# Nanobody replacements against the MAC-inhibitory protein of Otophysi

The nanobody covered one face of a β-sheet on the MAC-inhibitory protein of Otophysi, together with an adjoining helix and loop. All structures were models, and all effects on binding were estimates that had not been tested experimentally.

Target sequence: MKSLFSLLLILLTIHSVNTLKCYICSSKTTNDECNLNSEECQAPFDACMTTVAKLGAVKGIVKTCSNSKVCTGAASVASMDNNGNGVQISCCTSRLCNTSGAASIKAQRWLMLLPLILLSLLIRQHT

Starting nanobody sequence: DVQLQASGGGSVQAGGSLRLSCVASQNISGMFIGGWYRQVPGSQRERVALIVMDFPLSAGSVEGRFTISRDNAKNSIYLQMNNLKPEDSAVYYCRAADSGSYWGQGTQVTVSS

Computed backbone of the complex, before any changes:
């Protein structure tokens, strides 16, 4: 009886660790409001999704569990114009990764900084 | 492939209402983006309403007079247009998107003063 209970506890623990967790909000105007609630995603959802939509002065943010293929496809057809109007969709696959309410371009901006950081390190070597 | 069929356009006097319908040939419950766009000859196509999952947005140019909705049971996206003005006269197009993007044929809306 103790061995069966121990196996059940191990199985419950393994199952809990294997699920994706995402922030969930149905429609909010600020990112902080969208980060108040989270859920473990039900199979087959394997991605976290953030949608930012703007039409003029009206803005909305939606966060949810999603399927990674559907999320990536939706992100590829989503677009913003020069005035910031349209839809932007971001996808990620780690627990609670959908914290941002903004574009996926931030990673590219950090890559632009790497040459400057490396150059400043070289200068500090007094070459 | 998803085909969209738009209907409900027509002529109406200023201050009147129309409801546009967009019926999809396949189930749209998995489509994340729906929308209505309009185009006046000589101009670029303008976004007037979006629905992302269940979250509707309307453009400021229509000032809450237009409401987008979707009915997944009927495979349909709707645009309720109230208090119509002559400047709302255009060809209206519906759109749905998932991993690809699909457009309906236009439906003409004409608002007379």
């Amino acid at each position: 009886m103790k061995s069966l209970f121990s196996l059940l506890l191990i199985l419950l623990t393994i199952h809990s660790v294997n699920t994706l967790k995402c922030y969930i909000c149905s429609s909010k105007t600020t990112n902080d409001e969208c980060n108040l609630n989270s859920e473990e995603c039900q199979a087959p959802f394997d991605a976290c999704m953030t949608t930012v939509a703007k039409l003029g002065a009206v803005k909305g943010i939606v966060k949810t569990c999603s399927n990674s293929k559907v999320c990536t496809g939706a992100a590829s057809v989503a677009s913003m114009d020069n005035n910031g109007n349209g839809v932007q969709i971001s996808c990620c696959t780690s627990r609670l990764c959908n914290t941002s309410g903004a574009a996926s371009i931030k990673a590219q901006r950090w890559l632009m900084l790497l040459p400057l950081i490396l150059l400043s390190l070289l200068i500090r070597q007094h070459t | 492939d998803v085909q969209l069929q738009a209907s409900g356009g027509g002529s109406v006097q200023a201050g009147g209402s129309l409801r546009l319908s967009c019926v999809a040939s396949q189930n749209i419950s998995g489509m994340f983006i729906g929308g209505w766009y309009r185009q006046v000859p000589g101009s670029q196509r303008e976004r007037v309403a979006l629905i992302v999952m269940d979250f509707p947005l309307s453009a400021g140019s229509v000032e809450g007079r237009f409401t987008i909705s979707r009915d997944n049971a009927k495979n349909s996206i709707y645009l309720q247009m109230n208090n119509l003005k002559p400047e709302d006269s255009a060809v209206y197009y519906c759109r749905a998107a998932d991993s690809g993007s699909y457009w309906g044929q236009g439906t003409q809306v004409t608002v007379s003063s």

Residues are numbered sequentially along each chain, not by an antibody scheme. Each design was made from, and compared with, the best so far, called the reference. All replacements were in the binder.

## 1. V52E

V52E was predicted to impair binding. In CDR2, Val52 had packed against target Thr51 and Val87, whereas the glutamate design could not be placed reliably. Burying a charge against these uncharged strand residues was probably costly. Valine stayed.

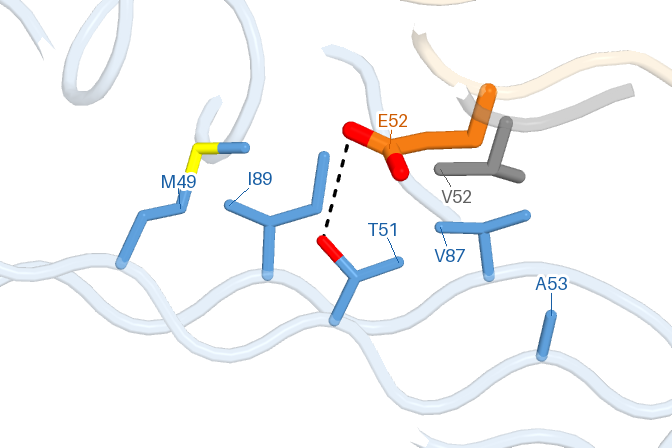
V52E near target Thr51 and Val87, with the old side chain gray, the new one orange and target residues blue. Dashes in these pictures mark polar contacts in a single prediction; the discussion ignores those that don't recur across predictions.

## 2. I33M and M53R

Predicted affinity rose with I33M and M53R, which together became the reference. In CDR1, residue 33 shifted from target Ala78 and Ile89 to Val87, another hydrophobic partner. In CDR2, Met53 had rested on target Thr64, while arginine only grazed that area. Framework Arg47 gained a hydrogen bond to the backbone of target Ser79. Neither replacement could be credited alone.

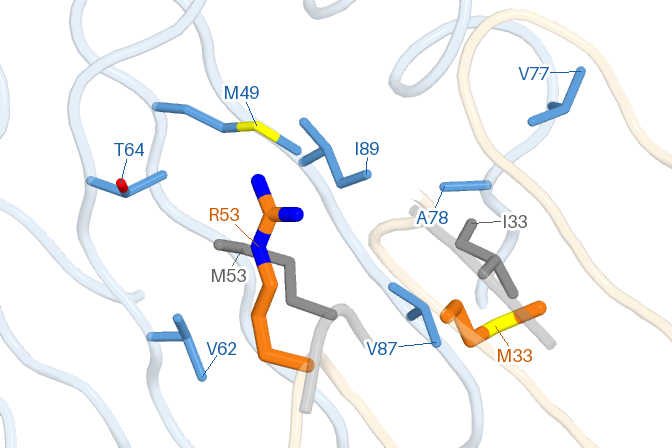
I33M and M53R with target Val62, Thr64, Ala78, Val87 and Ile89.

## 3. F55L

F55L was computed to be favorable and was carried forward. The CDR2 phenylalanine had spanned target Ser27, Lys59 and Gly60; leucine kept only Gly60. Elsewhere, binder Arg47 gained a salt bridge to target Asp81 and a hydrogen bond to the Asn85 backbone, although binder Asp98 lost its backbone bond to target Ala74. The smaller side chain may have let the nanobody settle differently.

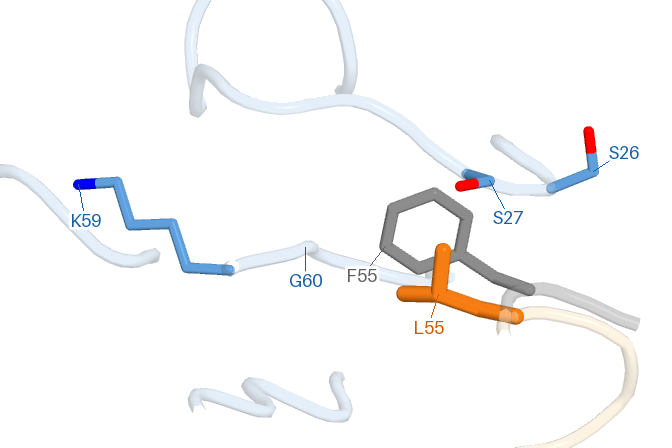
F55L beside target Ser27, Lys59 and Gly60.

## 4. G100L and S101H

With G100L and S101H, predicted affinity fell sharply. Both CDR3 residues had brushed target Val77. Leucine now packed against it, but histidine found no lasting partner, binder Phe32 shifted, and the salt bridge from Arg47 to target Asp81 disappeared. The local gain apparently came at the expense of the wider fit, and the pair was dropped.

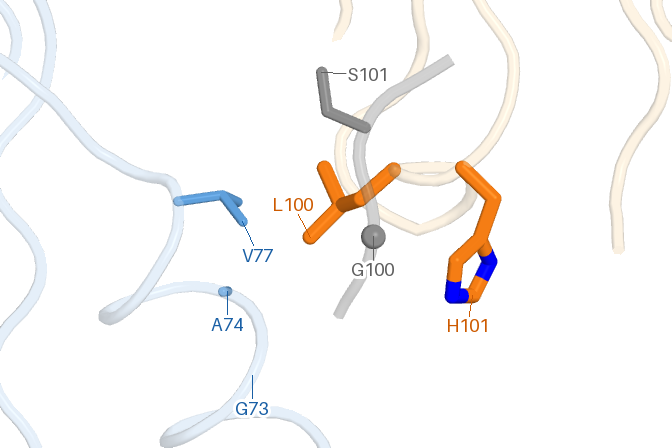
G100L and S101H near target Gly73, Ala74 and Val77.

## 5. L50K, V52I, S58R and A59P

L50K, V52I, S58R and A59P were predicted to impair binding severely, and none was kept. No dependable binding arrangement emerged. Binder Leu50 had packed on target Leu55 and Gly86, Val52 on target Thr51 and Ala53, and Ala59 on target Leu55, which Ser58 grazed. Lysine in a nonpolar contact or proline stiffening CDR2 could have been responsible.

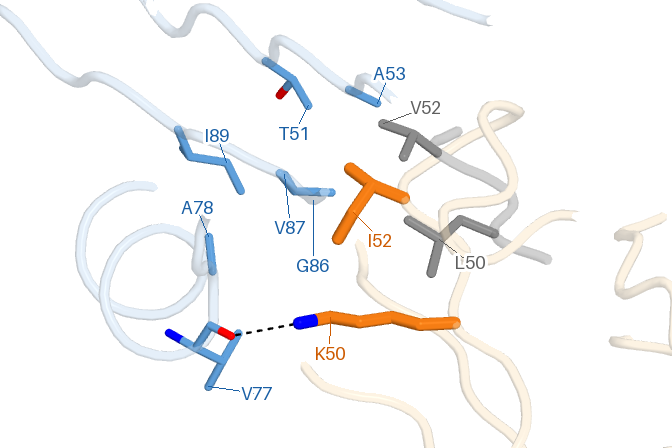
V52I and L50K among target Thr51, Ala53, Gly86 and Val87.

## 6. R53L and D98E

R53L with D98E was computed to be unfavorable and was set aside. Leucine packed on target Val62 as arginine had, and the CDR3 glutamate, like aspartate, only skimmed the target helix. Binder Leu57 lost target Lys54 and Ser99 lost target Gly73, but these small changes offered no clear explanation.

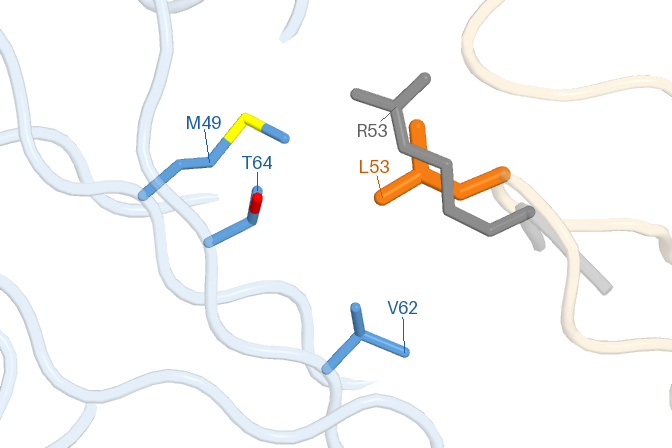
R53L beside target Met49, Val62 and Thr64.

## 7. M33L and L55F

Predicted affinity fell with M33L and L55F, so the reference stood. Residue 33 still met target Val87. Phenylalanine recovered target Ser27 and Lys59, while binder Val52 lost target Ala53 and Ala59 lost target Leu55. This agreed with design 3 in suggesting that the ring compromised packing elsewhere, though M33L may have contributed.

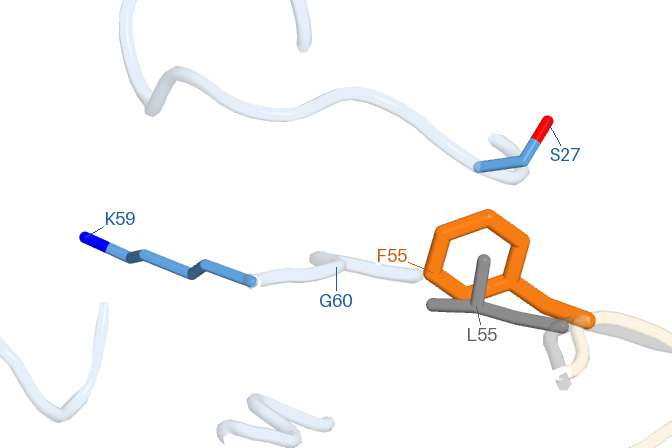
L55F against target Ser27, Lys59 and Gly60.

## 8. L57V

L57V alone caused a steep fall in predicted affinity and was discarded. In CDR2, Leu57 had lain across target Ala53, Lys54, Leu55 and Val58; with valine, the complex could not be modeled with confidence. Valine is also hydrophobic, but shorter and branched nearer the backbone, so leucine's reach and shape probably mattered.

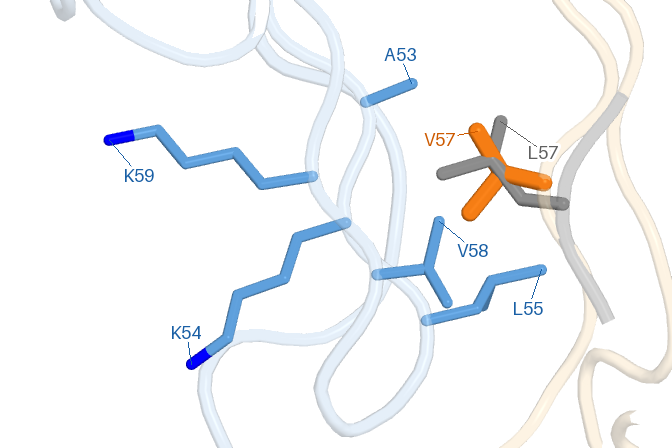
L57V with target Ala53, Lys54, Leu55 and Val58.

## 9. P56L and L57F

P56L and L57F were computed to be strongly unfavorable, and neither was retained. Binder Pro56 had no regular target partner, while Leu57 covered the target strands around Leu55. The new design had no reliable placement. A ring may have fitted there poorly, or losing proline may have loosened CDR2.

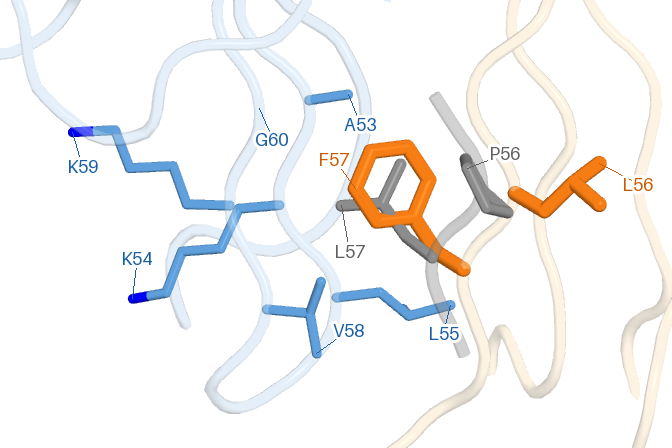
L57F and P56L near target Ala53, Lys54, Leu55 and Val58.

## 10. P56T

P56T was predicted to impair binding and was not adopted here. Neither side chain touched the target consistently. Despite some new packing elsewhere, binder Arg47 lost its links to target Asp81 and Asn85, and Val52 lost target Ala53. The effect was presumably indirect, through the shape of this particular CDR2 loop.

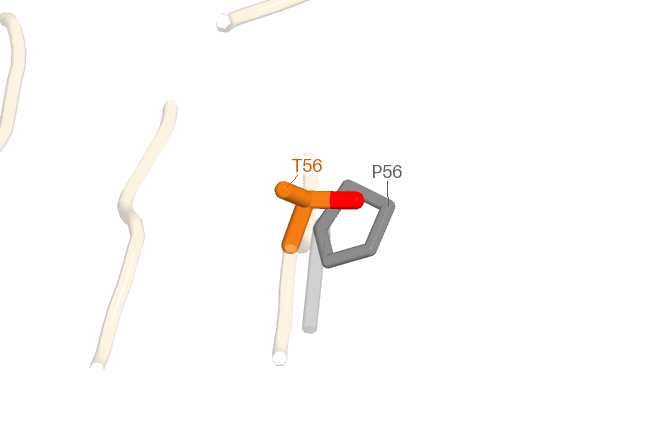
P56T, with no target residue close enough to be drawn.

## 11. A59L and A97W

Predicted affinity fell steeply with A59L and A97W, leaving the reference unchanged. Binder Ala59 had packed on target Leu55, and Ala97 in CDR3 had just reached target Val77. The enlarged design yielded no trustworthy complex, possibly because one or both side chains exceeded the available space.

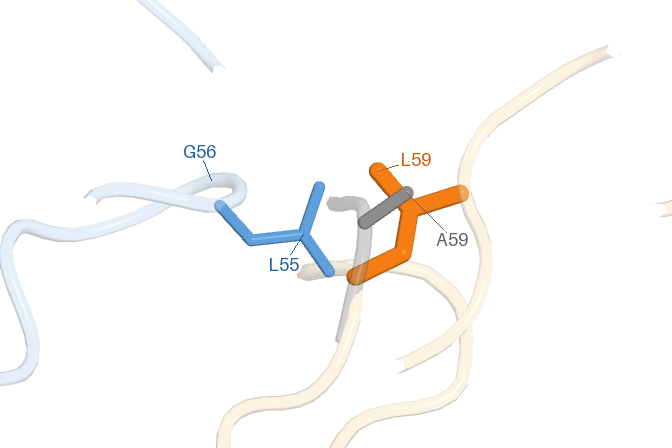
A59L beside target Leu55 and Gly56.

## 12. S58T, R95T, S99Y and G100Q

The combination of S58T, R95T, S99Y and G100Q was computed to be unfavorable and was dropped. In CDR3, threonine lost the hydrogen bond from Arg95 to the backbone of target Val77, plausibly for lack of reach. Tyrosine met target Gly73 just as serine had, and binder residues 58 and 100 remained marginal. Binder Val52 and Leu57 also lost some packing.

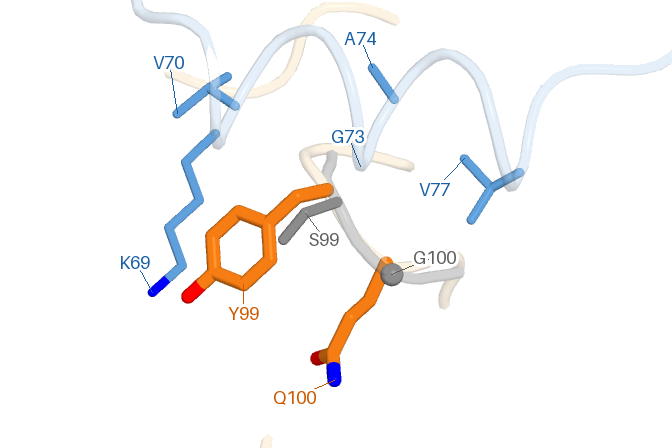
S99Y and G100Q along target Val70, Gly73, Ala74 and Val77.

## 13. L50Y, L57F, R95K and S99T

L50Y, L57F, R95K and S99T were predicted to impair binding greatly and were all discarded. They put rings in place of the leucines flanking target Leu55, and altered the residues that had bonded to target Val77 and packed on Gly73. The model found no convincing arrangement. Crowding in CDR2 was plausible but was not isolated.

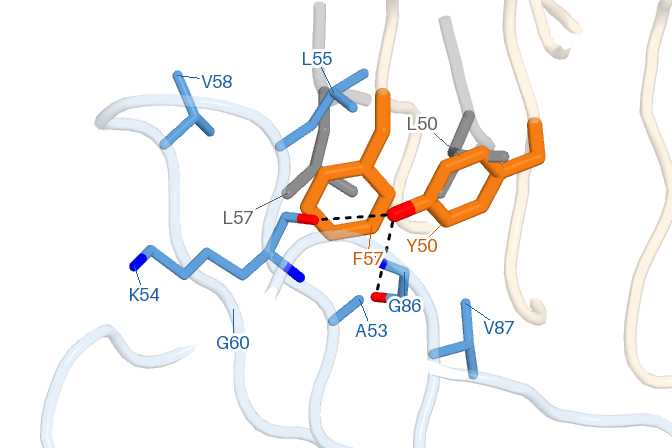
L57F and L50Y around target Ala53, Leu55, Gly86 and Val87.

## 14. S58H and S101R

S58H and S101R lowered predicted affinity, and the reference stood. Histidine, like serine, only brushed target Leu55 and Gly56, while arginine gave up the light contact with target Val77. Binder Arg47 again lost target Asp81 and Asn85, which may have outweighed new packing by binder Phe32.

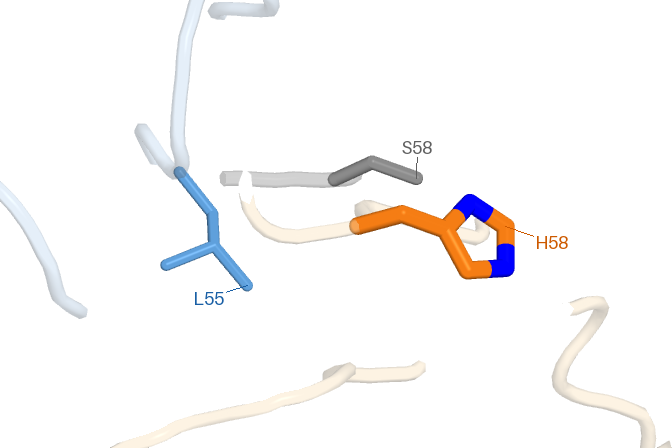
S58H next to target Leu55.

## 15. M33V, P56T, A97L and D98N

Predicted affinity rose with M33V, P56T, A97L and D98N, and this design became the reference. Where alanine had only grazed target Val77, Leu97 packed against Ala74, Val77 and Ala78, a nonpolar patch suited to leucine. Binder Asn98 formed a backbone-to-backbone hydrogen bond with target Ala74, Val33 kept target Val87, and Thr56 brushed target Val58. Better coverage of the helix was a likely reason, but no replacement could take sole credit. P56T had been unfavorable alone, so it was either offset or tolerated in this setting.

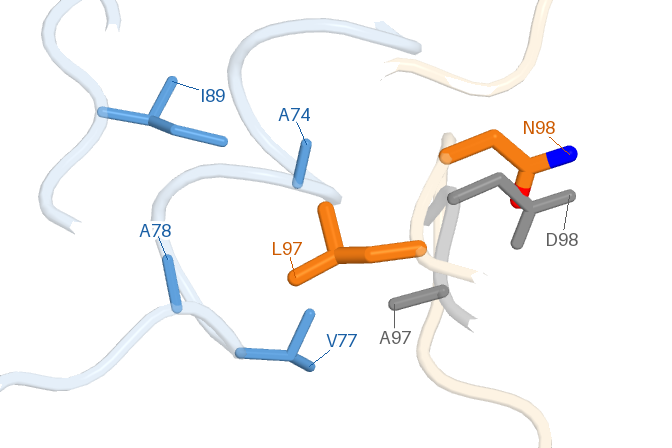
A97L and D98N against target Ala74, Val77 and Ala78.

## 16. F32I

F32I was predicted to improve binding and was carried forward. The CDR1 phenylalanine had packed on target Met49, Val70 and Ala74, whereas isoleucine retained only Met49. The contacts did not explain the gain, though a compact aliphatic side chain may have sat more easily between sheet and helix.

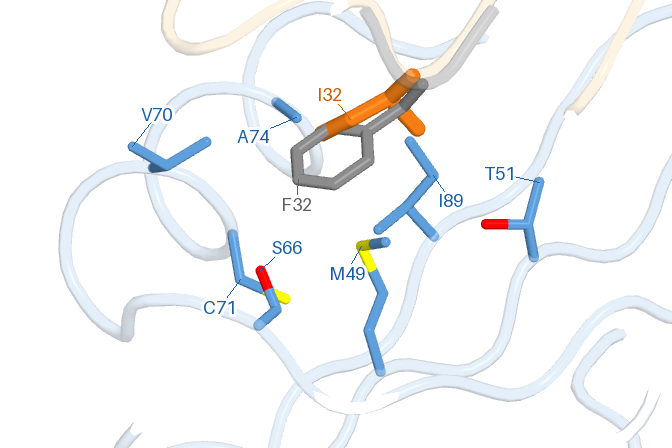
F32I among target Met49, Val70 and Ala74.

## 17. M31F

M31F left predicted affinity essentially unchanged, and methionine stayed. Neither CDR1 side chain engaged the target steadily, which probably explained the indifference. Binder Leu97 lost target Ala74 without an evident penalty.

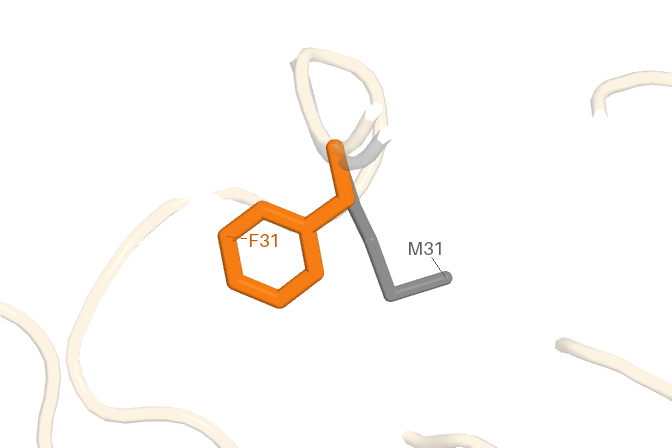
M31F, with no target residue near enough to be shown.

## 18. I32H and S99V

I32H with S99V was computed to be unfavorable and was not kept. Binder residue 32 still packed on target Met49, and residue 99 on target Val70, so the contacts gave no explanation. A polar ring may have suited the nonpolar site less well than isoleucine, but S99V could also have mattered.

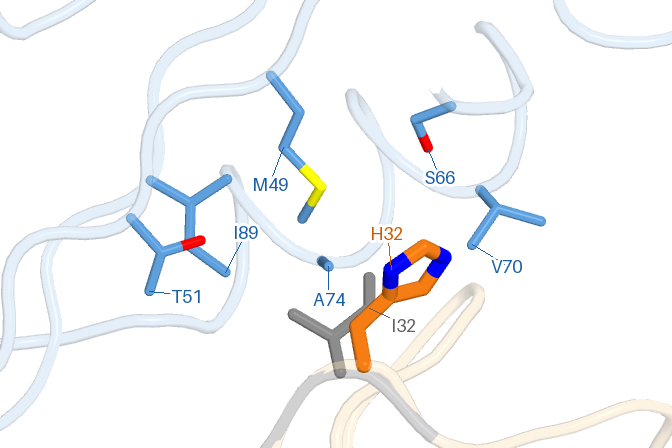
I32H near target Met49, Val70 and Ala74.

## The resulting nanobody

Design 16 was the best overall, with a confidently modeled interface and predicted binding far better than at the start. It carried F32I, I33V, M53R, F55L, P56T, A97L and D98N.

Final nanobody sequence: DVQLQASGGGSVQAGGSLRLSCVASQNISGMIVGGWYRQVPGSQRERVALIVRDLTLSAGSVEGRFTISRDNAKNSIYLQMNNLKPEDSAVYYCRALNSGSYWGQGTQVTVSS

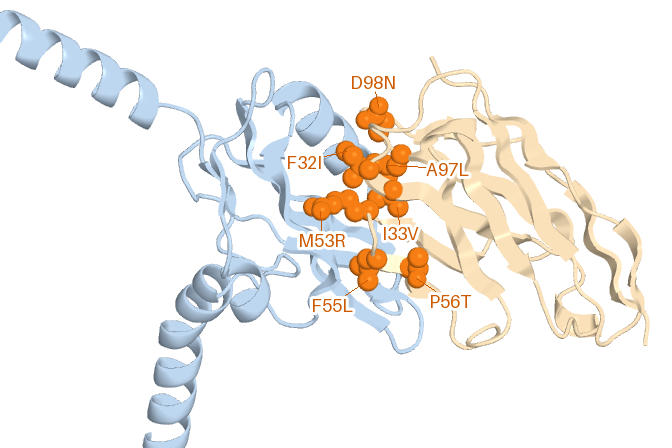
The whole final complex, with the target pale blue, the binder pale orange and side chains that differ from the start as orange spheres.

## What the predictions favored

The predictions favored medium-sized aliphatic side chains across the target's sheet. Binder Leu50 and Leu57, with the small Ala59, surrounded target Leu55, and binder Val52 covered target Thr51 and Val62. Binder Ile32, on target Met49, and binder Leu55, near target Gly60, each did better than phenylalanine. Binder Val33 on target Val87 and Leu97 on the helix completed the packing, although they arrived only as part of a group.

Long polar side chains anchored the edge. Binder Arg47 bonded to target Ser79, Asp81 and Asn85, and Arg95 to the backbone of target Val77. Several unfavorable designs lost the Asp81 salt bridge, even when the replacements lay elsewhere.

The clearest things to avoid were glutamate at binder position 52 and shortening Leu57 to valine. Rings at binder positions 50, 57 and 97 also appeared in strongly unfavorable designs, though never alone. Overall, the models favored a close fit across the whole surface over extra contacts from any one large side chain.